Client: The target is surface protein PspC from Neobacillus vireti.

Target sequence: MLENAWVQDKNVWYYLDKSGKMLENGWVQYKNAWYYLGKSGKMLENSWVQYKNKWYYLKNDGTMAVNTTVQGYKVGADGAWIK

Starting minibinder: DVDVEELAAALASEGELSVEESREIVRRAASYLTRRELRRIRRAFRRFYRAGGDDVERLQQDLVPIFLSAAARQ

Modelled complex:
Amino acid sequence: MLENAWVQDKNVWYYLDKSGKMLENGWVQYKNAWYYLGKSGKMLENSWVQYKNKWYYLKNDGTMAVNTTVQGYKVGADGAWIK
Amino acid sequence: DVDVEELAAALASEGELSVEESREIVRRAASYLTRRELRRIRRAFRRFYRAGGDDVERLQQDLVPIFLSAAARQ
Repeated sequence: MLENAWVQDKNVWYYLDKSGKMLENGWVQYKNAWYYLGKSGKMLENSWVQYKNKWYYLKNDGTMAVNTTVQGYKVGADGAWIK
Repeated sequence: DVDVEELAAALASEGELSVEESREIVRRAASYLTRRELRRIRRAFRRFYRAGGDDVERLQQDLVPIFLSAAARQ
């Protein structure tokens, strides 16, 4: 039974919560990094996402960018774009 | 009045838009974009078509930061 687990299907990652439900439109913290699961449950990568009126960037490996500059845009310790 | 940040959010909608809808979003924002931003957009579409014209989600993600730059000026 799969719960609290990453599942890969056709090179796309998904996350199942403790009830075995696919996480959608939400964040999961895994090994001290944040990941975002989008509308279809797909782990976002190389993408900007707007969440609760703030913008975040998910890197190539799916982790949220923190304390860095992405494409000329600074993101802080919480990952939010610093306008 | 056009809310450029709202348009950026639409572009970040995970492939819910067609390439035609993406072009319309650019057209709606055009008077709020600088010449440099418009050039970056034209390059993004050129890359999209040069790559085969199939990866609309990548096109849209290439447009998002351009619209964020414009939204920061509003």

Consultant: Every structure and outcome here is computed rather than measured.

Client: What do E57Q and R58S do? On binder helix 4, Glu57 grazes target Lys42, and Arg58 hydrogen-bonds to the backbone of target Asn46.

Consultant: Predicted binding is much weaker than for the starting design, with no reliable placement on the target. Losing arginine's hydrogen bond may matter, but the two effects cannot be separated.

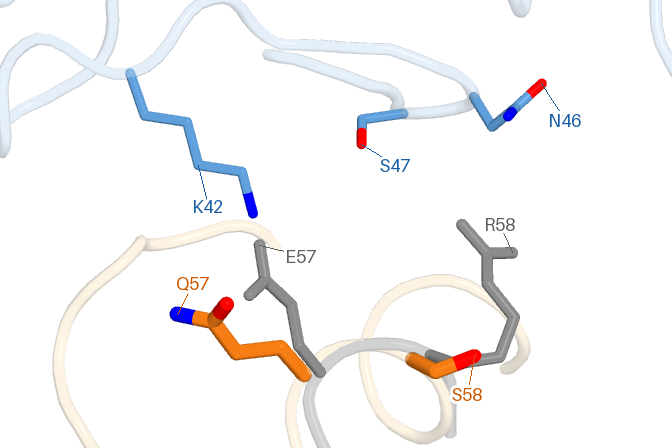
R58S and E57Q near target Lys42, Asn46 and Ser47, with old side chains gray, new ones orange and target residues blue. Here and below, any dashes link polar atoms that lie close in one sampled model; the description keeps to bonds found in a majority of the models.

Client: And A8Y, E14W and V64Y? Binder Ala8 touches target Trp55, Glu14 meets target Gly38 and Lys39, and Val64 lies against target Trp48 and Trp55.

Consultant: This variant ranks worse, and its position is uncertain. Three bulky aromatics may crowd a surface that fits smaller side chains.

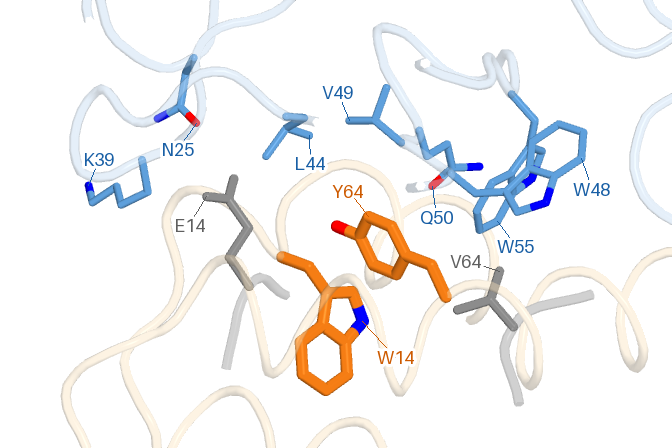
V64Y and E14W near target Lys39, Trp48 and Trp55.

Client: What about E14D and E16D? Both binder loop glutamates contact target Lys39: Glu14 hydrogen-bonds to its backbone, and Glu16 forms a salt bridge.

Consultant: Predicted binding is about the same, so the start remains the running best. Both interactions survive, and Asp14 adds a hydrogen bond to target Ser40, while binder Pro65 loses its packing against target Tyr73. The loop seems to tolerate shorter acids.

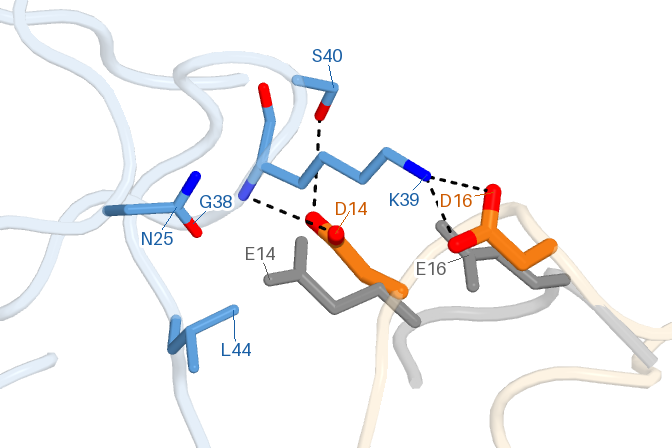
E14D and E16D beside target Gly38, Lys39 and Ser40.

Client: How do A12F and Q61I fare? Binder Ala12 touches target Trp55; Gln61 rests on target Ser47 and hydrogen-bonds to target Trp48's backbone.

Consultant: They are expected to hurt badly, and no dependable complex emerges. Phenylalanine may be too large, and isoleucine's side chain cannot hydrogen-bond; either could be responsible.

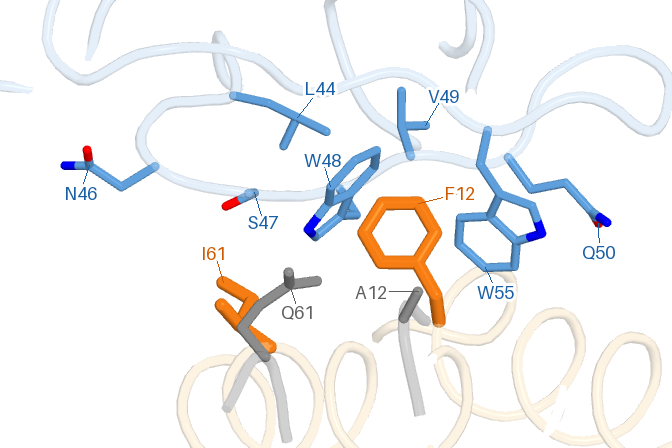
A12F and Q61I near target Ser47, Trp48 and Trp55.

Client: And E5D with L68V? Binder Glu5 hydrogen-bonds to target Trp55 and pairs with target Lys83. Leu68 nestles against the target's Trp48, Trp55 and Trp81.

Consultant: By the model, this variant is far less likely to bind, and its placement is unresolved. Both side chains shorten, so they may no longer reach their partners.

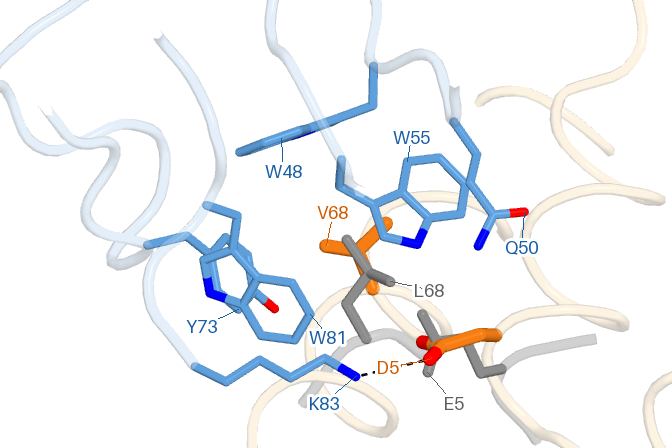
L68V and E5D near target Trp48, Trp55, Trp81 and Lys83.

Client: What of Y32H and Y49E, on binder helices 2 and 3? Neither tyrosine consistently touches the target.

Consultant: The ranking is essentially unchanged, and neither is kept. The new residues also stay off the interface, which probably explains the indifference.

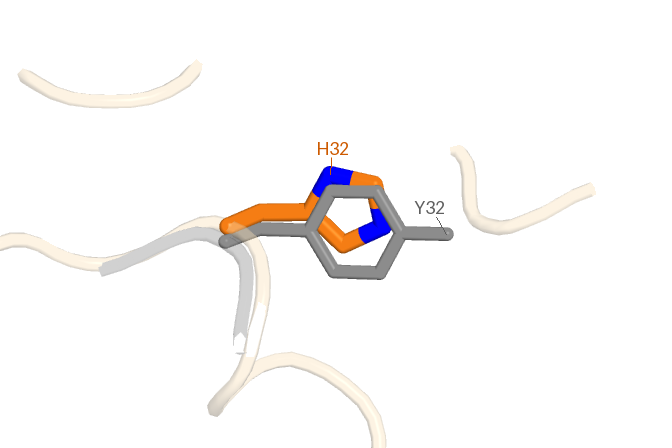
Y32H, with no target residue close enough to show.

Client: How about Q61Y and P65L? Binder Gln61 meets target Ser47 and Trp48, while Pro65 contacts target Tyr73 through packing and a backbone hydrogen bond.

Consultant: Predicted binding is weaker. Tyr61 touches target Asn46, Ser47 and Tyr57 and hydrogen-bonds to target Gln71, which Leu65 also touches. However, the bonds to the target backbone at Asn46 and Trp48 disappear, and binder Val64 and Leu68 lose target Trp48 and Trp81, respectively. The larger residues may nudge helix 4 out of place.

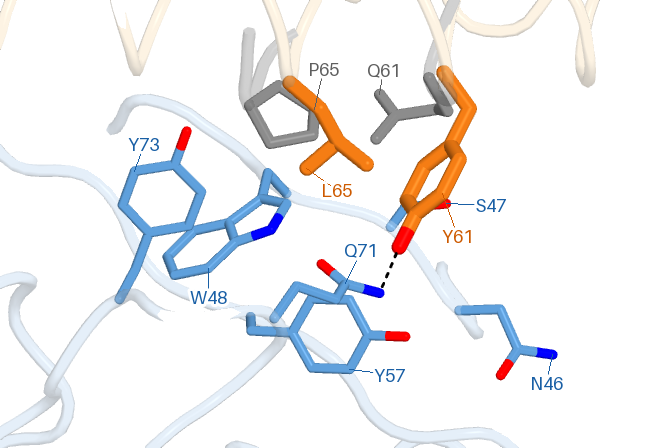
Q61Y and P65L near target Ser47, Tyr57, Gln71 and Tyr73.

Client: And A8W, E16A and S69Y? The original binder residues touch target Trp55, Lys39 and Tyr73, respectively.

Consultant: The variant ranks far worse, without a trustworthy bound structure. Added bulk against the target's aromatics and loss of the salt bridge are both plausible causes.

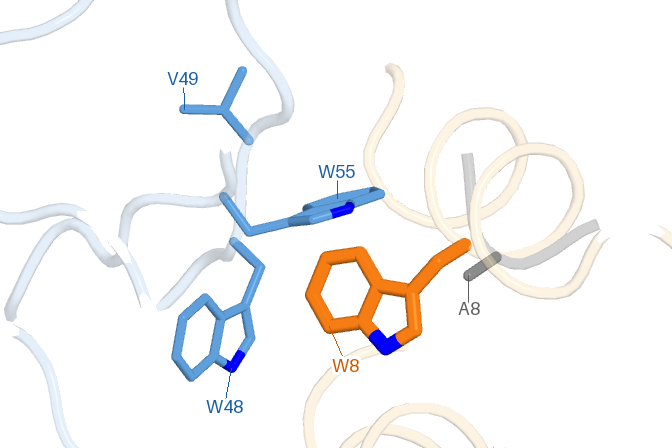
A8W near target Trp48, Val49 and Trp55.

Client: What happens with E16Y and V64E? Binder Glu16 pairs with target Lys39, and Val64 sits against target Trp48 and Trp55.

Consultant: Expected binding is much weaker, and the model cannot place the binder with confidence. Burying a charge against tryptophans is probably costly, as may be removing the acid beside Lys39.

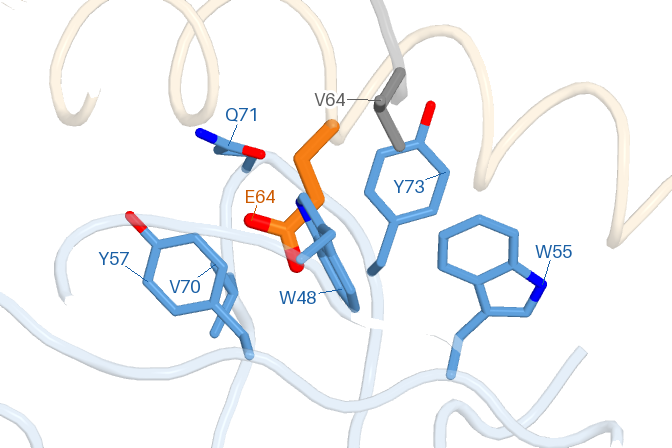
V64E, laid onto the earlier design's pose, near target Trp48 and Trp55.

Client: And E16P with L68V? Binder Glu16 has that salt bridge, and Leu68 contacts the target's tryptophan cluster.

Consultant: These are expected to hurt greatly, leaving no clear docking. Both variants containing L68V fare poorly, suggesting leucine's reach matters, though neither isolates it and proline could distort the loop.

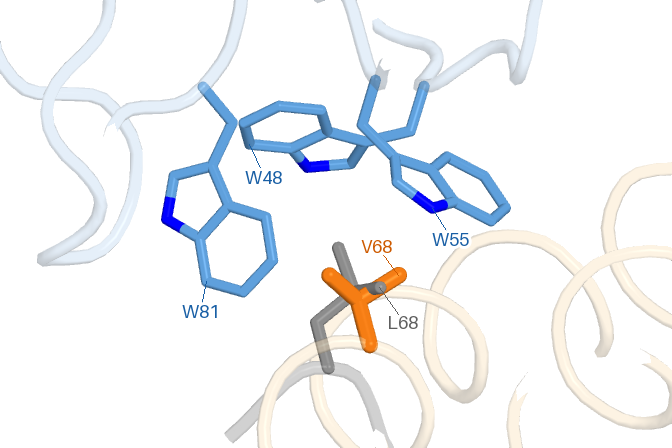
L68V among target Trp48, Trp55 and Trp81.

Client: What about A10E, S22T and Y49E, on binder helices 1, 2 and 3? None of the original residues has a lasting target contact.

Consultant: Predicted binding is stronger, and this becomes the running best. The replacements have no lasting contacts either, so their contacts do not explain the gain. Y49E also appears in the earlier neutral pair, and no single substitution can take credit.

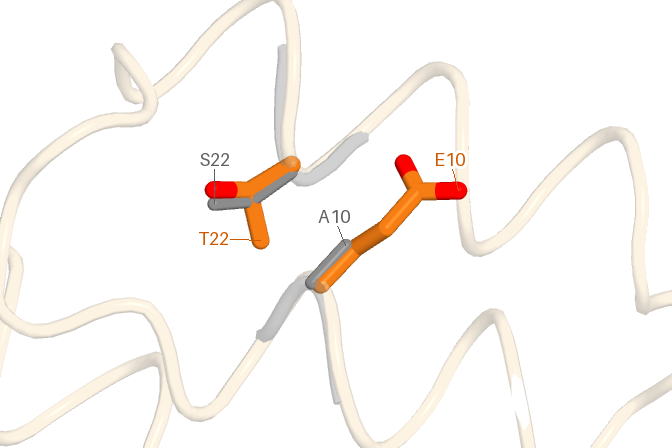
A10E and S22T, with no target residue near enough to draw.

Client: From there, what do E10A, R23E and I66V do? Binder Glu10 and Arg23 lie off the interface, and Ile66 brushes target Tyr73.

Consultant: The variant ranks worse. Val66 still only brushes Tyr73, and binder Ser69 gains a backbone hydrogen bond to that residue, so the contacts offer no clear reason. Altered surface charge or helix stability might contribute.

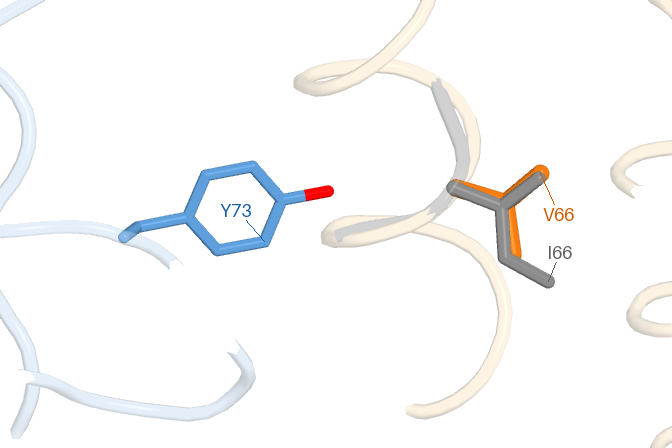
I66V beside target Tyr73.

Client: And A8S, E57I and Q61E? In the running best, Ala8 touches target Trp55, Glu57 forms a salt bridge with target Lys42, and Gln61 bonds to target Trp48's backbone.

Consultant: Binding is much less likely, by the model. Ser8 still touches Trp55, but that salt bridge and hydrogen bond vanish, and contacts around target Tyr73 rearrange. Isoleucine has no charge and glutamate lacks glutamine's hydrogen-bond donor, which may together explain the drop.

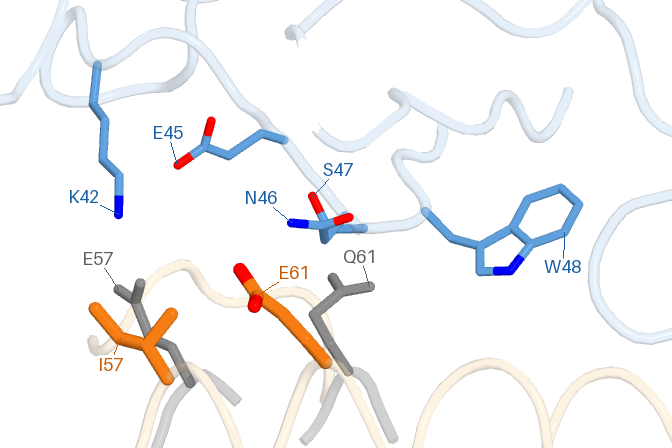
Q61E and E57I near target Lys42, Ser47 and Trp48.

Client: How do L33F and A51R compare? Binder Leu33, in a loop, and Ala51, on helix 3, make no persistent target contact.

Consultant: They rank about level with the running best and are not carried forward. Neither new side chain engages the target, so the interface is probably little affected.

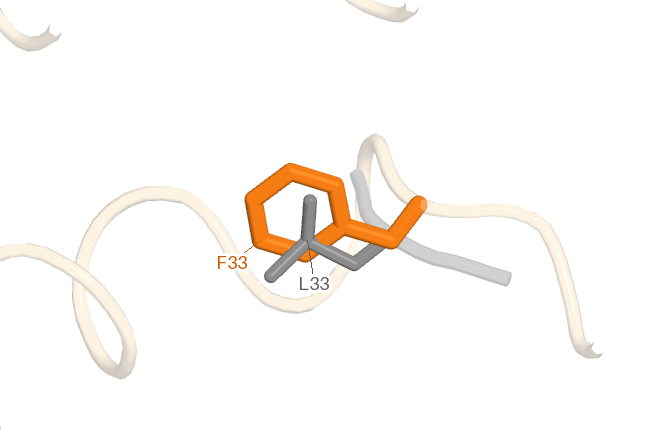
L33F, with no target residue within drawing range.

Client: What about V64W and P65V? Binder Val64 meets target Trp48 and Trp55, and Pro65 leans on target Tyr73.

Consultant: Predicted binding is far weaker, with no convincing bound arrangement. Tryptophan may overfill valine's space. Variants with tyrosine, glutamate or tryptophan at 64 all lose ground, consistent with a need for a compact hydrophobic residue, although each carries other substitutions.

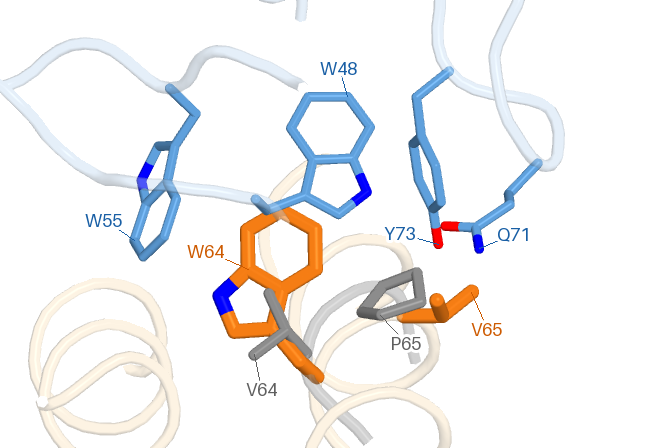
P65V and V64W near target Trp48, Trp55, Gln71 and Tyr73.

Client: And L38R with P65T? Binder Leu38, on helix 3, has no regular target partner; Pro65 has its packing and backbone bond with target Tyr73.

Consultant: The pair is expected to help and joins the running best. Thr65 keeps the backbone bond while touching and hydrogen-bonding to target Gln71. Binder Leu68 now reaches Tyr73, and binder Ser69 trades its packing there for a backbone hydrogen bond. Threonine's small size and hydroxyl may suit this spot, since leucine and valine offer no such polar group. Arg38 stays off the interface, but its contribution cannot be excluded.

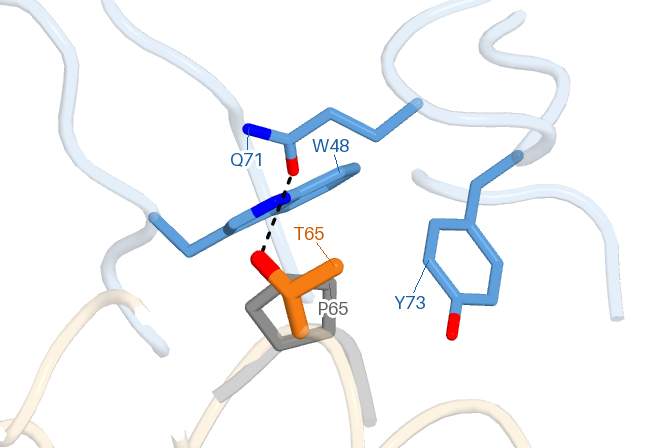
P65T near target Trp48, Gln71 and Tyr73.

Client: Which design is best overall?

Consultant: The one carrying A10E, S22T, L38R, Y49E and P65T, which ranks far better than the start and has a confidently predicted interface.

Final sequence: DVDVEELAAELASEGELSVEETREIVRRAASYLTRRERRRIRRAFRRFERAGGDDVERLQQDLVTIFLSAAARQ

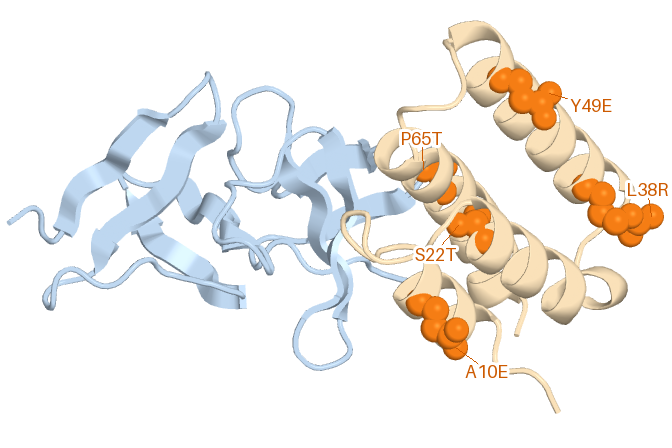
The whole final complex, with the target pale blue, the binder pale orange and side chains that differ from the start as orange spheres.

Client: What does this target want from a binder?

Consultant: The predictions favor modestly sized hydrophobic side chains against the target's tryptophans: binder Ala8, Ala9 and Ala12 on Trp55, Ala72 on Trp81, Val64 against Trp48 and Trp55, and Leu68 spanning the cluster.

Around that core, they favor acids at binder positions 5, 16 and 57, facing target Lys83, Lys39 and Lys42. Glutamate or aspartate serves at loop positions 14 and 16. Binder Arg58 and Gln61 supply hydrogen bonds to the target backbone, and Thr65 adds one to target Gln71.

They disfavor aromatics at binder positions 8, 12 and 64, charge at 64, shortening Leu68 and replacing Gln61, though all these lessons come from combined substitutions.